# A minibinder for ScmC, one mutant at a time

Our target is the SynChlorMet cassette protein ScmC from Acholeplasmataceae, or possibly one domain of it.

Target sequence: MNTYKIADLIIKMNPKHDPLLSQAKAYLINTRELVDFVIPDLTKDVLAYHNDNQDLTIGDCEYIMYASYFYTKLIEYNGIYLHASAVVKDGFCYMFSAPSGTGKSTHTNLWLKNIKDSLILNDDKPAIRIFDDTIYAYGTPFSGKHDLSINQKYPLKGISFIYRDSKNTITKINPNESLSLMMAQTVRSKQEKYLVKTLSMLETILTKTPIYKMGCTISKEAALMSYNTMKGQTL

Starting binder sequence: MTFREFMNELKKLLSSGDGLSFDKLEKLFKEYADDHGLDELGDDLFDLFRKSSISDFFYDNAPDFFKDNFIDNR

Every structure and binding outcome here is a prediction, with no experimental measurement behind it.

## The two ends of the binder

We begin with F3→H and F66→P, which together make the binder worse at holding the target, according to the prediction. In the starting design, our incumbent, F3 in helix 1 rests on target P175, E203 and T207, and F66 in helix 4 on target M65 and S68. The mutant cannot be placed reliably. Proline tends to disrupt helices, but either substitution could be responsible.

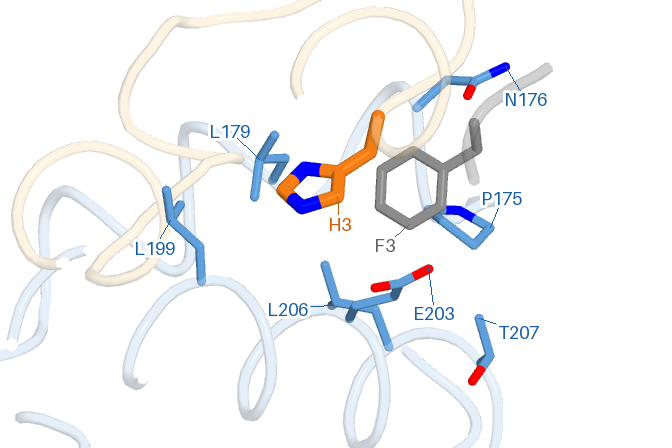
F3→H near target P175, E203 and T207, with the mutant laid onto the earlier pose, the old side chain gray, the new one orange and target residues blue. Only one of the repeated predictions is pictured each time, with dashes for its possible hydrogen bonds; some don't hold up in repeat predictions, and the text doesn't count them.

When F3→H is introduced alone, predicted binding declines, and again the pose is uncertain. So this substitution does harm by itself. Histidine is smaller and more polar than phenylalanine, and we can infer that it covers the patch around target P175 less well.

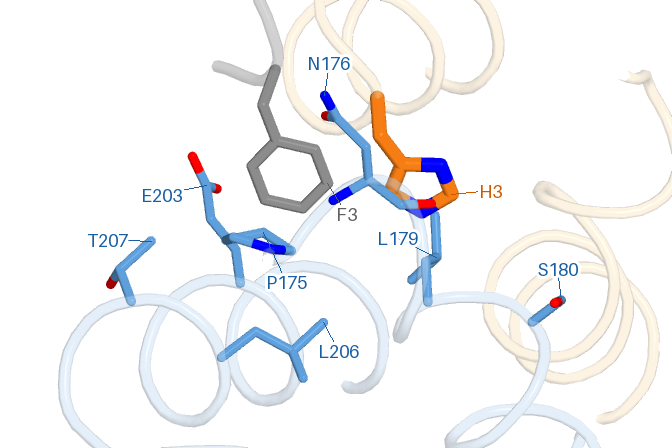
F3→H laid onto the earlier pose, beside target P175, L179, E203 and T207.

Between the incumbent and the N61→F mutant, neither is predicted to be the better binder. N61, in the loop before helix 4, has no stable partner, whereas phenylalanine reaches target M65, S68 and Y69. But the pose moves, and the binder's M7 loses target L179 while its F66 loses target M65. Gains and losses may cancel, and we keep the incumbent.

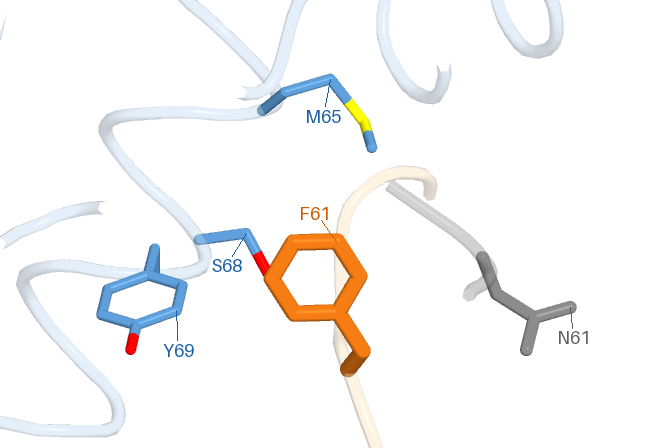
N61→F at target M65, S68 and Y69, with the old binder laid onto the new pose.

## Around target L195 and K190

The calculation places L14→I above the incumbent. Leucine at this helix 1 position touches only target L195, while isoleucine also meets E192 and V196. Branching closer to the backbone seems to suit this surface, although the binder's distant R74 also gains a hydrogen bond to target N53 and a salt bridge to D55. We carry I14 forward.

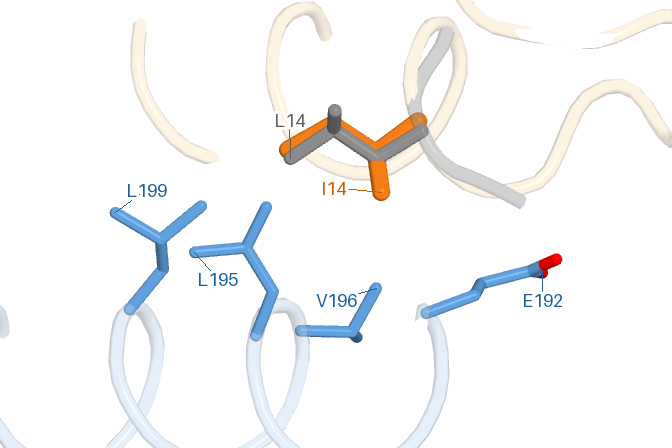
L14→I among target E192, L195, V196 and L199.

According to the prediction, I14→L with I54→K leaves the binder no better or worse. Leucine again touches only target L195, and position 54 in helix 3 goes from grazing target K190 to having no lasting contact. The pose shifts, giving the binder's D44 a salt bridge to target R188. That may offset the lost packing, but it tempers our confidence in isoleucine's advantage. The incumbent stays.

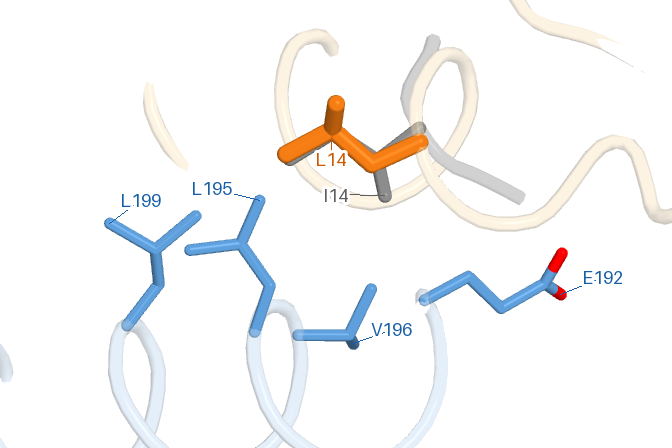
I14→L beside target E192, L195 and V196.

When S53→F and D68→E enter the incumbent, modelled binding improves. S53 in helix 3 only brushes target R188, whereas phenylalanine lies against the hydrophobic L195. In helix 4, E68 keeps the aspartate's backbone hydrogen bond to target K190 and its packing on K190 and Q191. The new ring is the more tempting explanation, but neither substitution is tested alone. Both are kept.

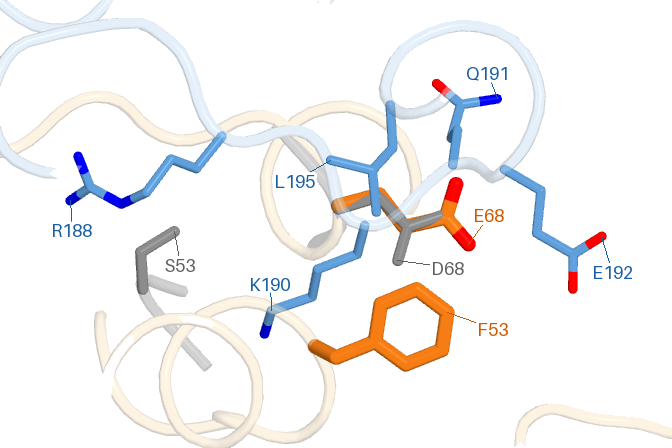
S53→F and D68→E near target R188, K190, Q191 and L195.

Comparing the incumbent with a mutant carrying Y59→R, F66→Y, N69→A and R74→K, the better predicted binder is the incumbent, by far. The binder's loop residue Y59 lies on target A48, Y49, D52 and M65, its N69 hydrogen-bonds to target S189 and Q191, and its R74 touches target L56 and I64. None of those three replacements finds a steady partner. In the shifted pose, Y66 also trades target L42, M65 and S68 for Y69. The damage could have several sources.

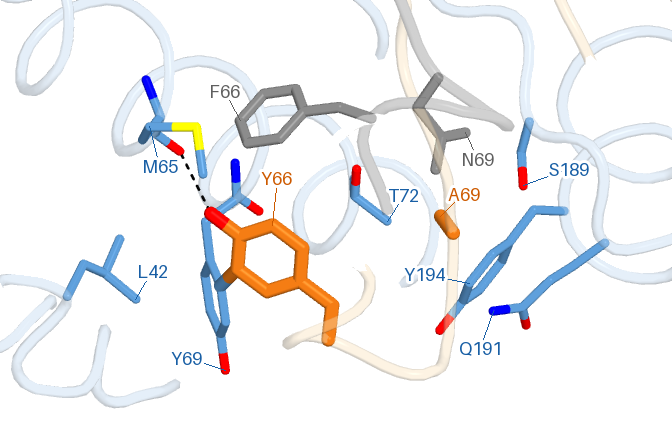
F66→Y and N69→A near target M65, Y69, S189 and Q191, with the old binder laid onto the new pose.

The prediction puts I14→Y with S52→E far below the incumbent, and offers no dependable pose. Tyrosine may be too bulky for the spot isoleucine fills against target L195 and V196. Glutamate might seem a natural partner for target R188, to which the helix 3 serine hydrogen-bonds, but any such attraction fails to rescue this pair.

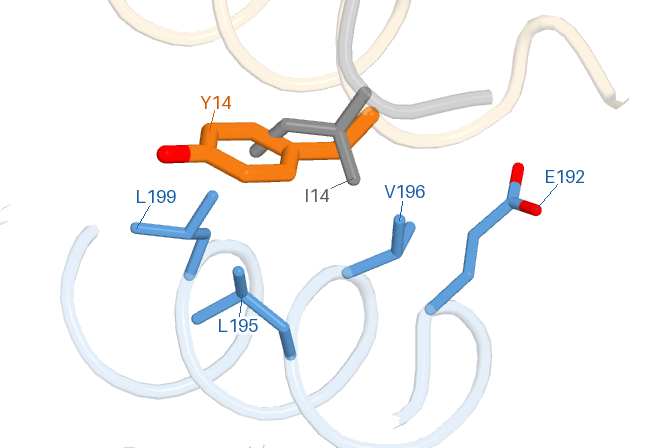
I14→Y beside target E192, L195, V196 and L199.

L10→F with S52→L makes the binder better at holding the target, according to the model. In helix 1, F10 offers a larger surface to the same partner, target L199. L52 gives up the hydrogen bond to target R188 and packs against both R188 and K190. Arginine and lysine have long carbon stems, which plausibly make a good seat for leucine. The credit is shared, and both substitutions go forward.

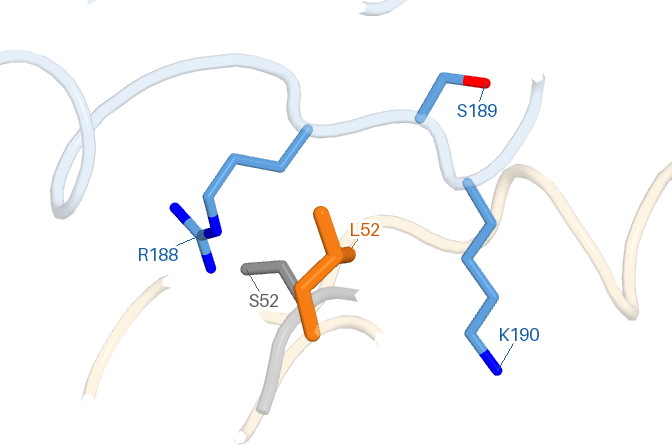
S52→L beside target R188, S189 and K190.

## The loop, helix 4 and their link to helix 1

When Y59→N and N73→D are introduced, expected binding declines. Asparagine only skims target D52, abandoning the tyrosine's contacts with A48, Y49 and M65. Near the binder's C-terminus, D73 gains a salt bridge to target K125, but loses target Y81 and sits close to the like charge of D124. Lost packing and repulsion may outweigh the new ion pair.

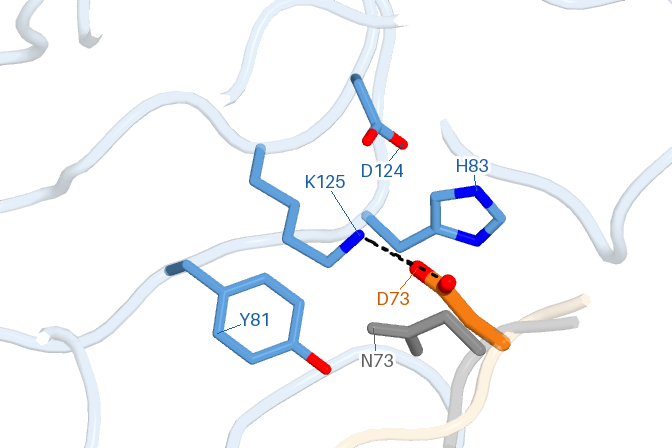
N73→D among target Y81, H83, D124 and K125.

Of the incumbent and the mutant with N61→F and F66→Y, the incumbent is predicted to bind much better. F61 scarcely reaches target Y49, and Y66 keeps target S68 but lets go of L42 and M65. As the pose moves, the binder's Y59 also leaves target A48 and M65. Here the rings appear to disturb existing packing while offering little in return.

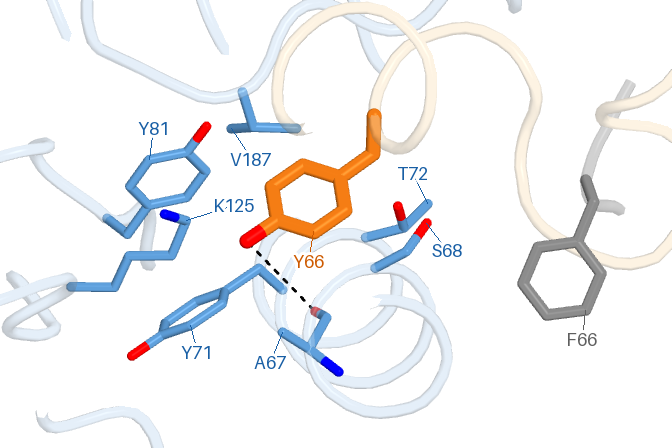
F66→Y near target S68, Y71 and Y81, with the old binder laid onto the new pose.

The calculation ranks F3→W, F6→L, L52→Q and Y59→L, taken together, far below the incumbent. F6 in helix 1 has only a glancing contact with target L179, but the other three positions are well engaged. Tryptophan could crowd the patch at target P175, glutamine makes the contact with target R188 and K190 more polar, and leucine removes the ring from target Y49. Without a trustworthy pose, these remain guesses.

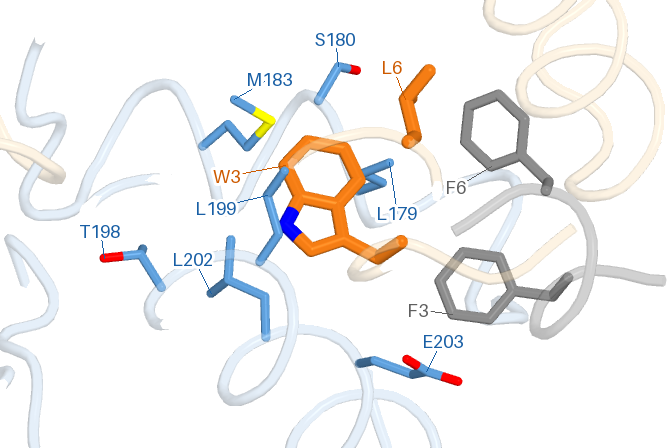
F3→W and F6→L laid onto the earlier pose, near target L179, M183, L199 and E203.

Now N61→F returns alone, and according to the prediction it weakens the binder's hold. Neither side chain makes a persistent target contact, so the contacts do not explain the decline. Notice that this same substitution was neutral in the starting design: its effect depends on the surrounding sequence.

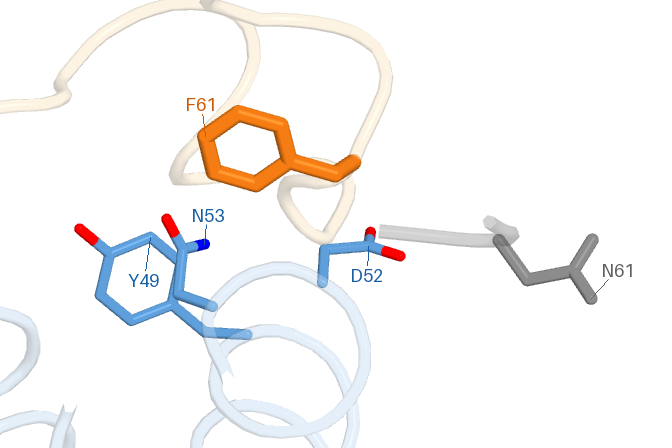
N61→F near target Y49, D52 and N53, with the old binder laid onto the new pose.

With D60→I, F66→L, N69→R and I71→F introduced, computed binding falls. Isoleucine removes a like-charge encounter with target D52 and touches target Y81, but the pose shifts. L66 moves to target I64, R69 trades hydrogen bonds to target S189 and Q191 for packing on L56, and F71 loses the isoleucine's hold on target S68, Y71 and Y81. Relieving one repulsion apparently cannot pay for so much rearrangement.

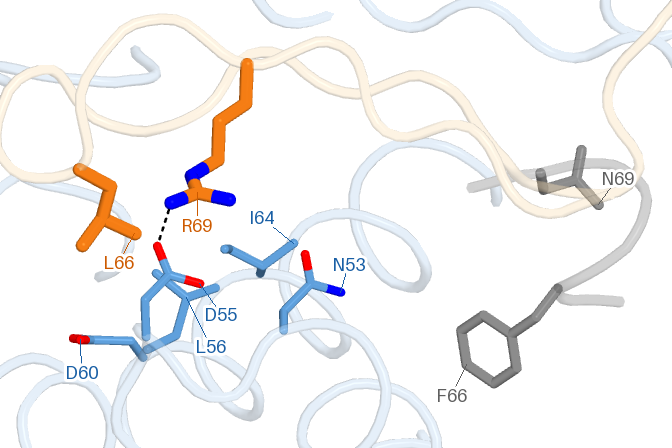
F66→L and N69→R near target L56, D60 and I64, with the old binder laid onto the new pose.

## The helical face and the cluster near target K125

Between the incumbent and a mutant with F6→L, M7→D, I14→G and F53→R, the prediction strongly prefers the incumbent. No reliable pose emerges. Aspartate puts a negative charge where M7 meets target L179, L199 and E203. Glycine removes the side chain covering target L195 and V196, and arginine brings a positive charge toward target K190. Any of these could undermine the hydrophobic face.

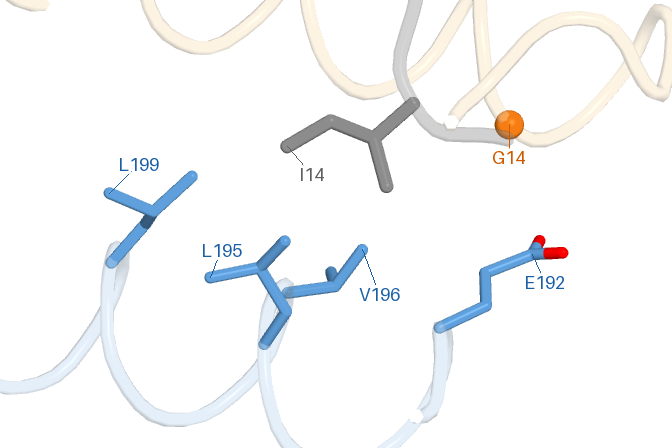
I14→G laid onto the earlier pose, beside target E192, L195, V196 and L199.

The model places the combination of F49→M, N61→F, F66→Y and N69→T above the incumbent. In helix 3, F49 rests on target L195, while methionine only lightly touches M183 and L195. The larger change is a new pose. F61 now lies on target M65, S68 and Y69, and Y66 nestles among target I64, A67, S68, Y71, Y81 and K125. T69 leaves target S189 and Q191 to hydrogen-bond with D124 and K125.

Recall that N61→F and F66→Y, without the other two, fared far worse in this same incumbent. So M49, T69 or both change the result, perhaps by favoring a pose in which the rings have partners. All four are kept.

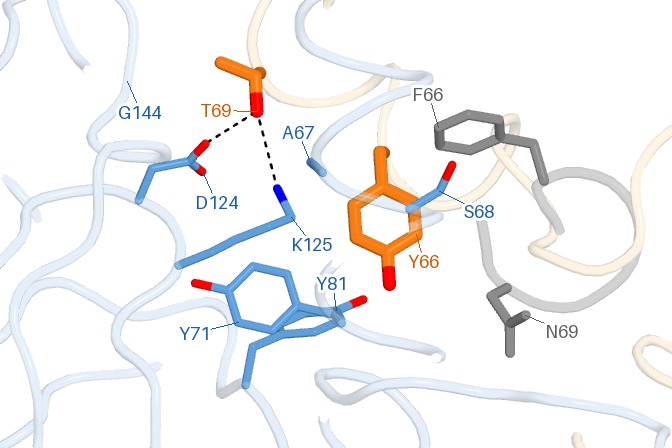
F66→Y and N69→T among target S68, Y71, Y81, D124 and K125, with the old binder laid onto the new pose.

According to the prediction, F57→S, F61→M, P63→D and E68→D together make little difference to binding. In the loop, serine loosens the contact with target K190, while methionine keeps target S68 and adds Y81 and V187. D63 swaps packing on target Y49 and M65 for a hydrogen bond to Y49, and D68 preserves the salt bridge to target K125. These look like even trades, and the incumbent stays.

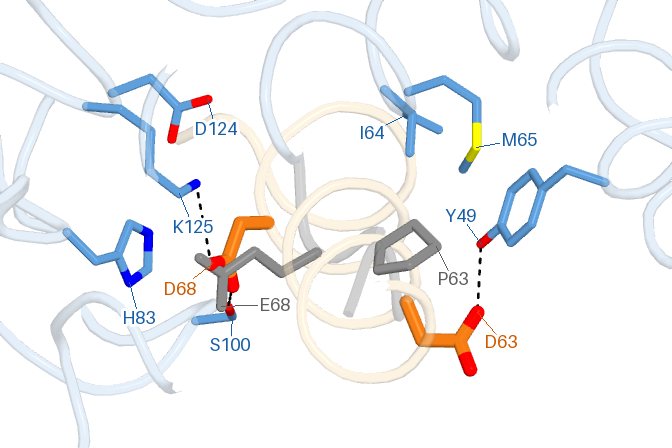
P63→D and E68→D near target Y49, M65, H83 and K125.

## What ScmC wants from a binder

Our best design carries L10→F, L14→I, F49→M, S52→L, S53→F, N61→F, F66→Y, D68→E and N69→T. It is predicted to bind far better than the starting design, with a confidently modelled interface.

Final binder sequence: MTFREFMNEFKKLISSGDGLSFDKLEKLFKEYADDHGLDELGDDLFDLMRKLFISDFFYDFAPDFYKETFIDNR

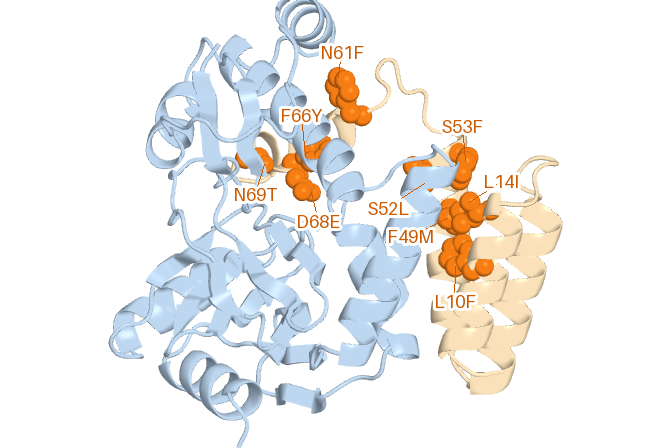
The final complex, with the target pale blue, the binder pale orange and side chains that differ from the start as orange spheres.

The predictions favor a hydrophobic face over target P175, L179, M183, L195 and L199. On the binder, that means phenylalanine rather than histidine at 3, methionine at 7, phenylalanine at 10, leucines at 45 and 48, and probably isoleucine at 14. Leucine at 52 and phenylalanine at 53 extend this face onto the stems of target R188 and K190. At its edges, the binder's K11 pairs with target E203 and its Y32 hydrogen-bonds to target N176.

For the loop and helix 4, the predictions favor keeping Y59 against target M65, and taking F61 and Y66 as a set with M49 and T69. The binder's T69 supplies hydrogen bonds to target D124 and K125, and either acidic residue at 68 can pair with that lysine. Positions 57, 61 and 63 tolerate some joint variation.

The predictions discourage combinations that put charges into the hydrophobic face, greatly enlarge or remove side chain 14, or strip the ring from 59, although those substitutions were never isolated. They also warn against adding rings at 61 and 66 without the accompanying substitutions, since their value appears to depend on how the whole segment sits on the target.